The target is a GAF domain-containing protein from Hyphomicrobiales bacteria, and the sequence here may be just one domain of it. The site is a mostly helical surface, where a hydrophobic patch lies beside a group of charged side chains.

Target sequence: MHPVPINEAERLEIVRDLGLVARNSAPALQAICRRALRDFKVSTVLITLVEENEVVELAMAGRDLPMLPRQQAFCSHVIVEDSALVVADLRSDARFARNILVCGHGLRSIAAAPIRHNGQHAIGAFCLLDTVPRDFTRREVSYLQRLAERAATEIWFCDAVNRPNLVLID

The starting design, a 64-residue minibinder: MLSPEFRKFLEVLFKIYGRLSEDELDQFYDAIADRSPEALEQFIDTMRRRPNGKDFEELFAELD

The predicted pose of the binder on its target:
């Protein structure tokens, strides 16, 4: 069973309502991913939406990777901890050492930040994934967190424009 | 709740933000992050004064 945050029912209402709008944000989110790929020089950048049982890829840049069920996804931990997940060597972390992306696809490191709706509910994650072990610096994690905020703002912006009465969902 | 004026700023900006440079997008995201009508007005004023501001003149006129 994957970890579940205390406010999961409220979080899932928001995620369900944003799902179509978030998919319509894909061109802007992909531009943010390409910027992150260039600036961090990692192998893969992902922006994800974490639904009840699955993780949805909203945007990516770099090396293509399969999406995992929520139980096996790195983003599940980001949602519950509501903070950045930073692992310098995935092979050395008991939570992830046997994960198929590590064993089968050569991933060795991750830095991921929660994407929060209105600064509260973590709806997804902004993920940097690399094929080498990597000590992400505090400055790099802070920049990642700012990019996660921009992704959240993009999703909010598209939702606000396309749903004139979404105050009740907010 | 978004005011009608603030929503109108968002609607105009939604039509143009795909044509902004990377530096202009940085300014856009900074302006919209606080949900502040004043910050959005400043961003729009900045855009009107740039060399390509006439490209959006009709859209910005909707805010006057």

Every structure and every shift in binding described here is computed, not measured.

In the starting model, Leu10, Phe14 and Tyr17 on the binder's first helix join Phe28 and Ile32 on its second around target Phe157. Binder Tyr29 lies against target Arg150, Thr153 and Glu154, while binder Glu22 and Asp26 pair with target arginines. Each variant is made from, and compared with, the best design so far, called the parent sequence.

The F14K variant is predicted to perform far worse against the target than the parent sequence. Binder Phe14 rests on target Phe157, Cys158 and Val161, and with lysine there the complex cannot be modelled reliably. Trading a ring for a charge may cost more packing than this particular sequence can spare, so the change is dropped.

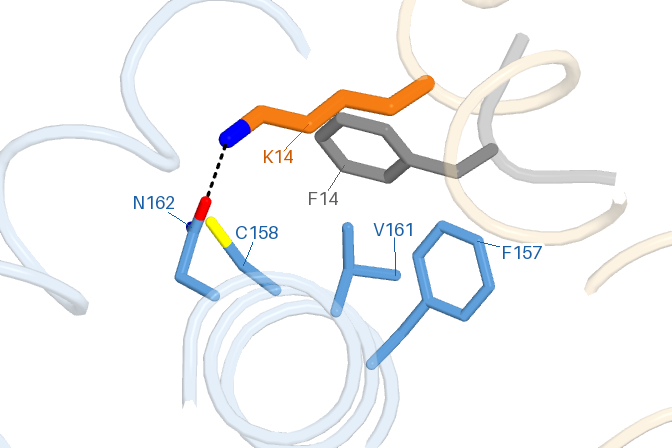
F14K beside target Phe157, Cys158, Val161 and Asn162, with the old side chain in gray, the new one in orange and target residues in blue. The close-ups each come from a single predicted structure, whose polar contacts are dashed; the text goes by what most predictions agree on, which may be fewer bonds.

Against the parent sequence, the variant combining F14V and Y29H loses on predicted affinity. Valine offers less surface to the hydrophobic patch, and histidine may not reproduce the packing of binder Tyr29 or its hydrogen bond to target Glu154. No dependable binding mode emerges, and either change could be responsible.

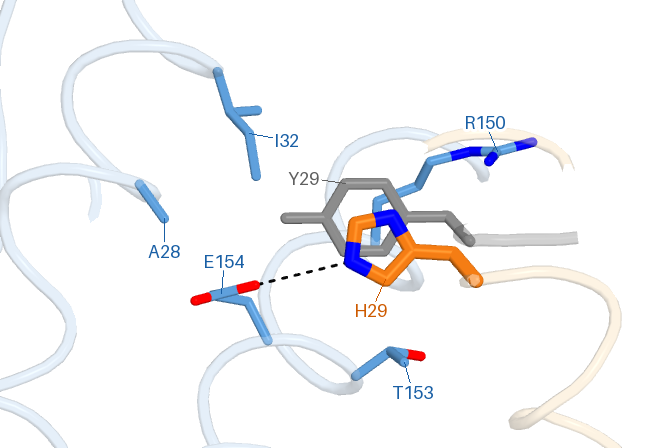
Y29H with target Ala28, Ile32, Arg150, Thr153 and Glu154.

With F28W included, the binder is expected to underperform the parent sequence by a wide margin. Binder Phe28 sits against target Phe157, whereas the tryptophan version finds no convincing placement. The larger ring system plausibly does not fit among the other side chains gathered there.

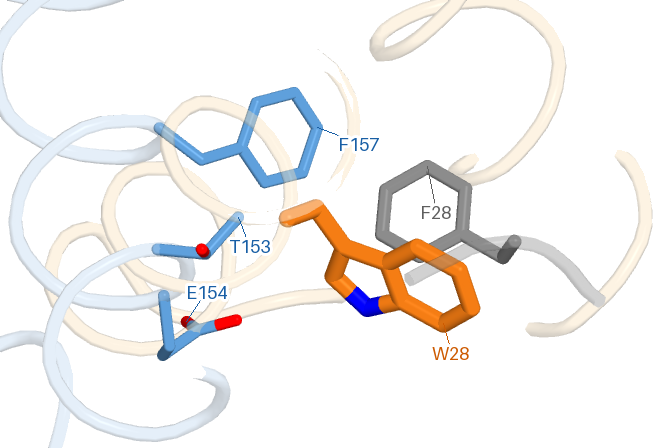
F28W laid onto the earlier design's pose, near target Thr153, Glu154 and Phe157.

Introduced together, R7M and Y17N severely impair modelled binding. On the first helix, binder Arg7 hydrogen-bonds to the backbone of target Ala160 and touches Pro164, while Tyr17 hydrogen-bonds to target Glu154 and leans on Phe157. Methionine lacks arginine's hydrogen-bond donors and asparagine lacks tyrosine's reach, but the variant's position is uncertain and the two effects cannot be separated.

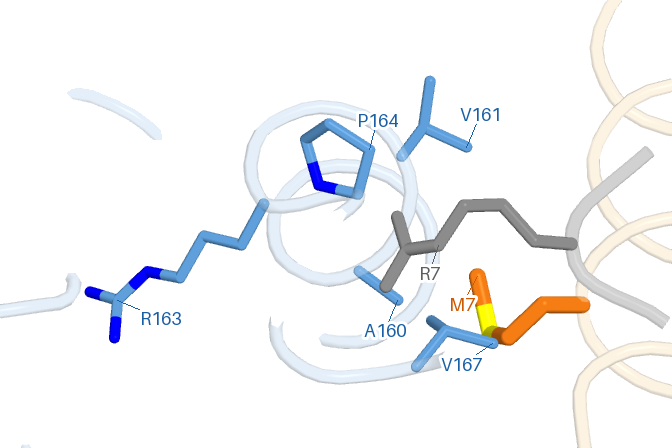
R7M with target Ala160, Val161, Arg163, Pro164 and Val167.

Our model suggests that Y17K with T46D enhances recognition of the target. Binder Lys17 replaces the hydrogen bond to target Glu154 with a salt bridge and still lies against Phe157. Elsewhere, binder Met1 meets target Ile169, and Arg7 gains a hydrogen bond to the backbone of target Arg163. Position 46, on the binder's third helix, makes no lasting target contact before or after. The new charge pair is the likelier explanation, though this variant does not isolate it. Both changes enter the parent sequence.

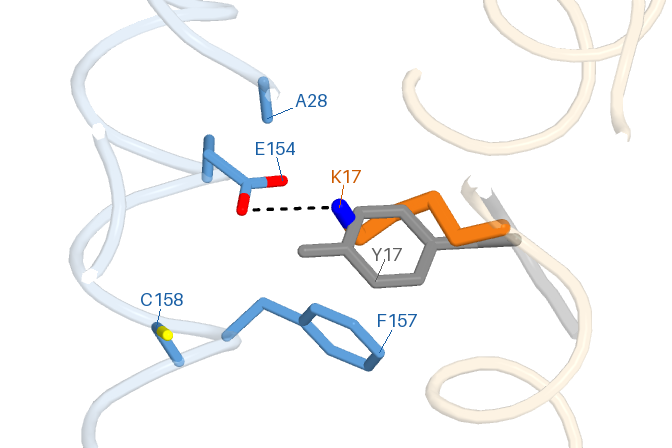
Y17K with target Ala28, Glu154, Phe157 and Cys158.

The R35E change reduces predicted affinity for the target. The binder's Arg35, in the loop after the second helix, lies against target Trp156, which glutamate only grazes. An aromatic face generally favors a flat, positive group over a carboxylate, which may explain the loss.

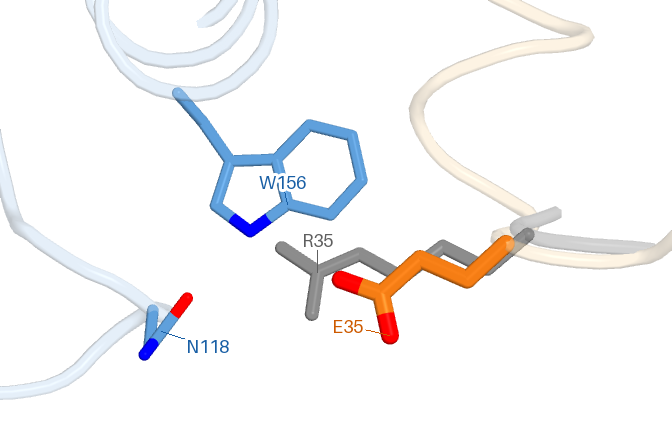
Binder R35E with target Asn118 and Trp156.

The F14Y variant is predicted to perform on par with the parent sequence. Either ring covers target Phe157 and Val161, although binder Phe6 loses touch with target Trp156 in the variant. The added hydroxyl appears to offer little, and the change is not kept.

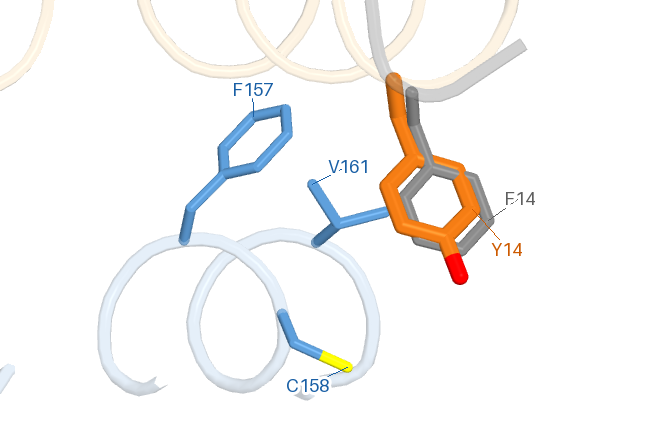
F14Y with target Phe157, Cys158 and Val161.

Against the parent sequence, the R7K variant roughly ties on computed affinity. Binder Arg7 hydrogen-bonds to the backbone of target Ala160, Val161 and Arg163. Lysine retains the bond to Arg163 and settles against Val161 and Asn165, which suggests that arginine's fuller network is dispensable. The parent sequence stands.

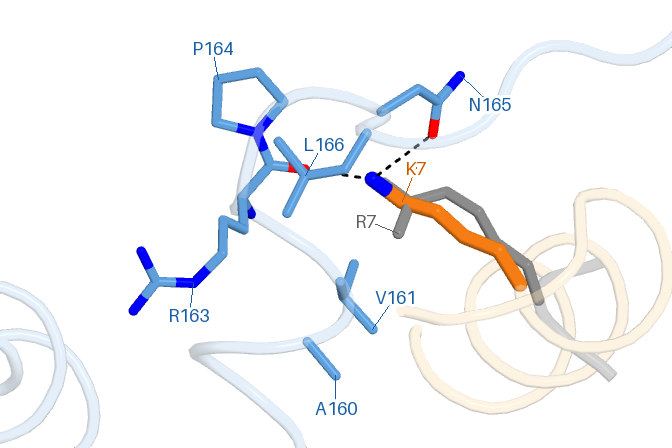
R7K with target Ala160, Val161, Arg163 and Asn165 among its neighbors.

With F14D and R35M included, the binder is expected to fall far short of the parent sequence. The original side chains contact target Phe157 and Val161, and Trp156, respectively, but the variant cannot be placed with any certainty. Aspartate would bring a charge to the hydrophobic patch with almost no carbon chain to offer it, and methionine removes the positive charge beside Trp156. Either or both may matter.

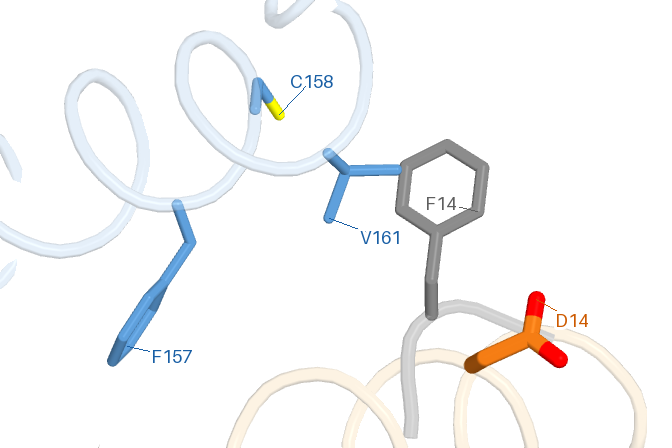
F14D with target Phe157, Cys158 and Val161.

When introduced into this binder, L13I and R35T greatly impair predicted binding. Binder Leu13, on the first helix, only brushes target Phe157, while binder Arg35 rests on target Trp156. The variant gives no trustworthy complex to inspect. Branching near the backbone makes isoleucine less suited to a helix, and threonine may be too short to cover the tryptophan, but neither effect is established.

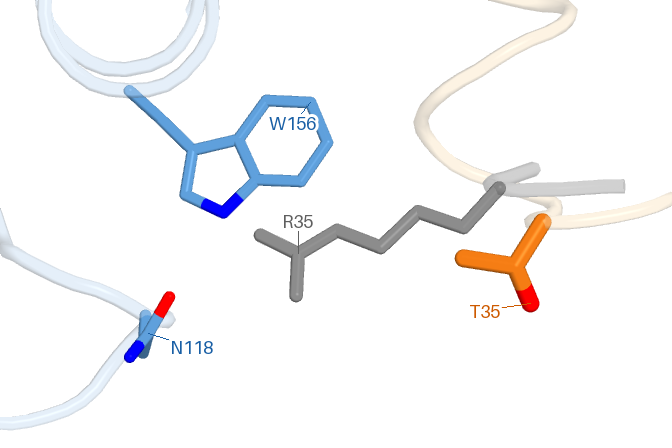
Binder R35T with target Asn118 and Trp156.

Our model suggests that F14K, now made alongside Lys17 and Asp46, enhances recognition of the target. Lysine keeps the contacts with target Phe157 and Val161, presumably through its long carbon chain, while binder Met1 leaves target Ile169. These contacts do not explain the gain. The same change fares far worse in the starting design, so its effect depends on the surrounding sequence, perhaps on Lys17 one helical turn away. F14K joins the parent sequence.

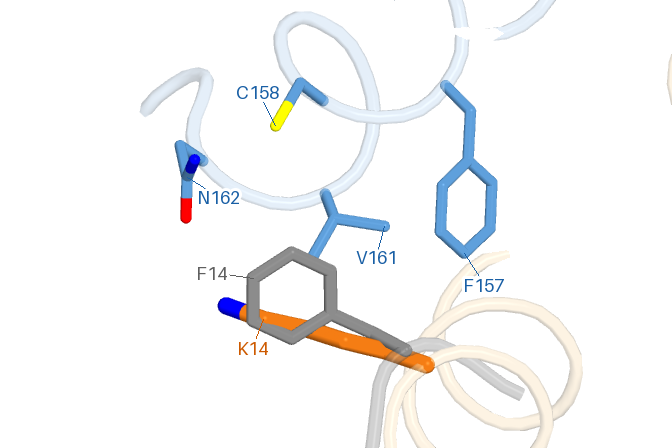
F14K with target Phe157, Cys158, Val161 and Asn162.

The D26V change reduces modelled affinity for the target. Binder Asp26, on the second helix, forms salt bridges with the target's Arg35 and Arg150. Valine still touches Arg150 but cannot pair with either charge. Binder Asp23 picks up target Arg35, apparently without making up the difference.

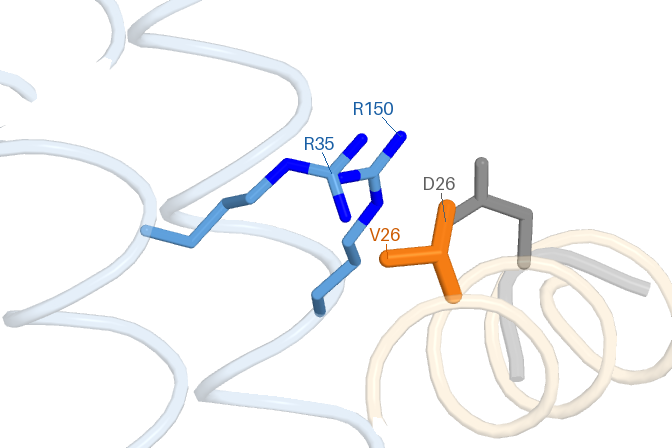
D26V with target Arg35 and Arg150.

In the prediction, the R7L variant performs about as well as the parent sequence. Binder Arg7 bonds to the backbone of target Ala160 and Arg163 and contacts Asn165, whereas leucine just skims Ala160. Those hydrogen bonds seem to add little, perhaps because water can satisfy the same groups. Arginine stays.

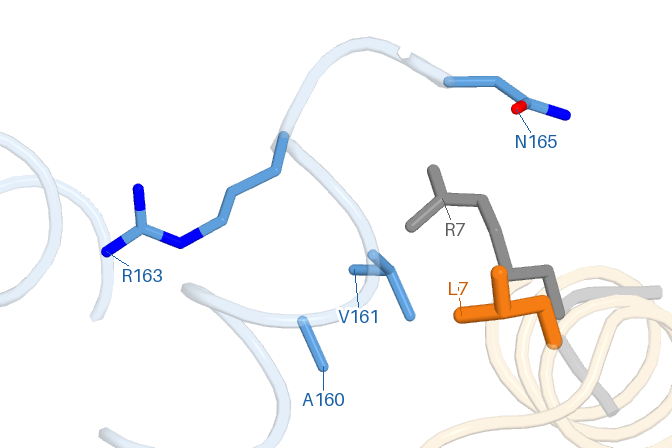
R7L with target Ala160, Val161, Arg163 and Asn165.

Against the parent sequence, the K17Y reversion loses on predicted affinity. The salt bridge to target Glu154 becomes a hydrogen bond again, the ring lies on Glu154 and Phe157, and binder Leu13 loses its contact with Phe157. Since Asp46 remains, this isolates position 17 and suggests that, at least with Lys14 present, matching the target's charge is worth more than adding a ring.

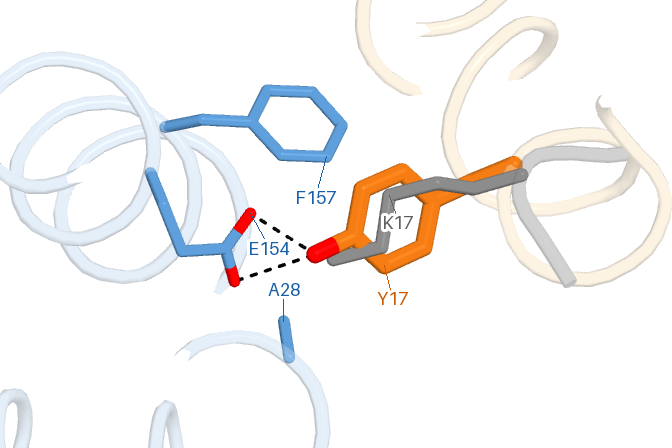
K17Y with target Ala28, Glu154 and Phe157.

With R35E included, this time alongside Lys14, the binder is expected to underperform the parent sequence. Here binder Arg35 both covers target Trp156 and hydrogen-bonds to Asn118, while glutamate holds on to neither. A loss in both backgrounds supports a useful role for this loop arginine.

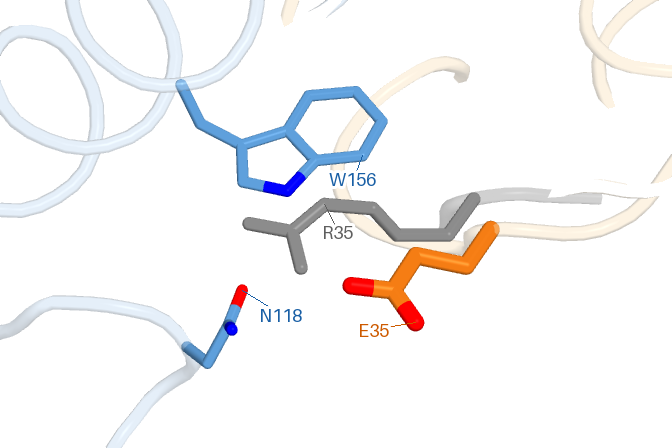
Binder R35E beside target Asn118 and Trp156.

When introduced into this binder, P37L improves predicted binding. Position 37 lies at the start of the binder's third helix, where neither proline nor leucine makes sustained contact with the target. Binder Leu2 does gain a contact with target Trp156. The effect is probably indirect, perhaps a shift in how the helices sit together, and the change is carried forward.

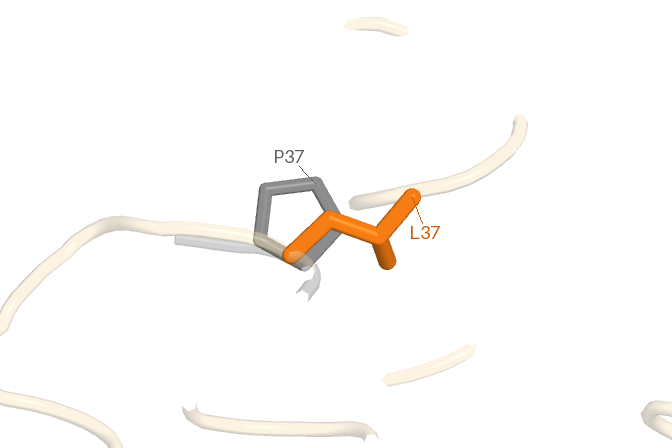
P37L, with no target residue close enough to be drawn.

Our model suggests that I32P strongly hinders recognition of the target. Binder Ile32 nestles against target Thr153, Trp156 and Phe157, and the proline variant has no well-defined place on the target. Proline removes much of that hydrophobic reach and cannot donate a backbone hydrogen bond, so it probably disturbs the second helix as well.

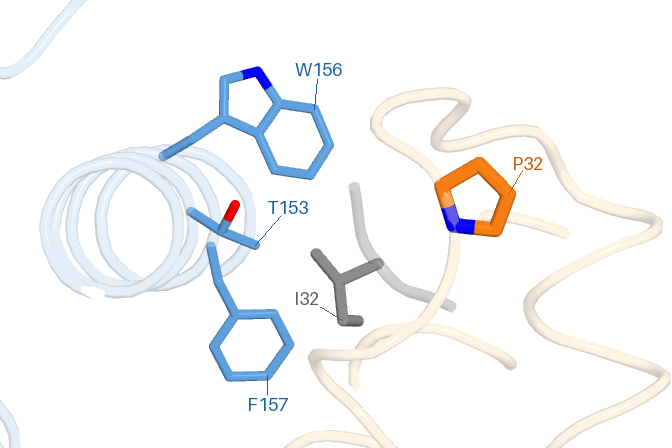
Binder I32P laid onto the earlier design's pose, near target Thr153, Trp156 and Phe157.

The D26Y change sharply reduces computed affinity for the target. Tyrosine lies against the target's Arg35 and Arg150 but forfeits aspartate's salt bridges to them, and a new pairing of binder Glu22 with target Arg35 does not rescue it. As with valine, packing seems a poor substitute for negative charge here.

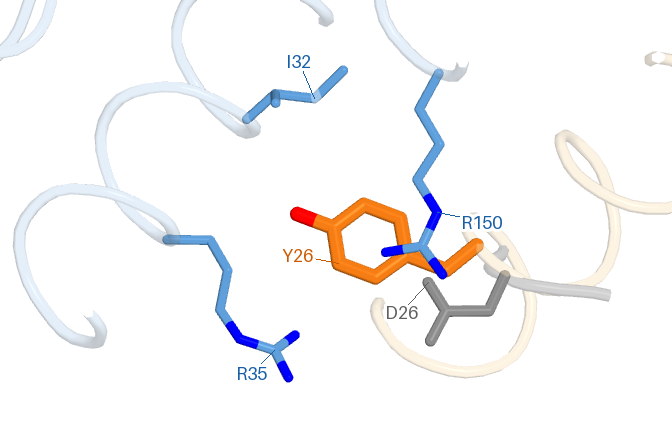
D26Y with target Ile32, Arg35 and Arg150.

The best design overall carries F14K, Y17K, P37L and T46D, and is predicted to bind far better than the starting design. Its interface is modelled with confidence, and includes a hydrogen bond from binder Lys14 to target Asn162 and a salt bridge from binder Asp30 to target Arg150.

Final sequence: MLSPEFRKFLEVLKKIKGRLSEDELDQFYDAIADRSLEALEQFIDDMRRRPNGKDFEELFAELD

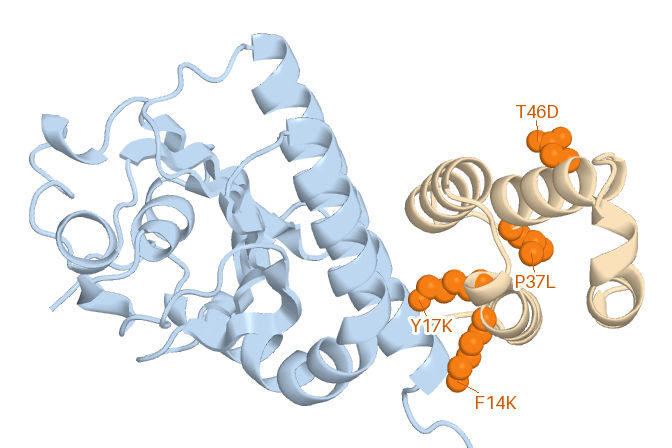
The whole final complex, with the target in pale blue, the binder in pale orange and the side chains that differ from the start as orange spheres.

For this target, the predictions favor a binder that surrounds Trp156 and Phe157 with hydrophobic side chains and matches the charges nearby. Binder Leu2, Leu10, Leu13, Phe28 and Ile32 supply that cover, with Tyr29 alongside. The favored charges are aspartate at 26 facing target Arg35 and Arg150, lysine at 17 facing target Glu154, and arginine at 35 against target Trp156, supported in the model by binder Glu22 and Asp30.

Binder position 14 appears to need a side chain long enough to lie across target Phe157 and Val161: a ring serves, and lysine is favored once Lys17 and Asp46 are present. Position 7 tolerates lysine or leucine, and leucine is preferred to proline at 37 despite making no steady target contact. The predictions argue against tryptophan at 28, proline at 32, glutamate at 35 and giving up the negative charge at 26.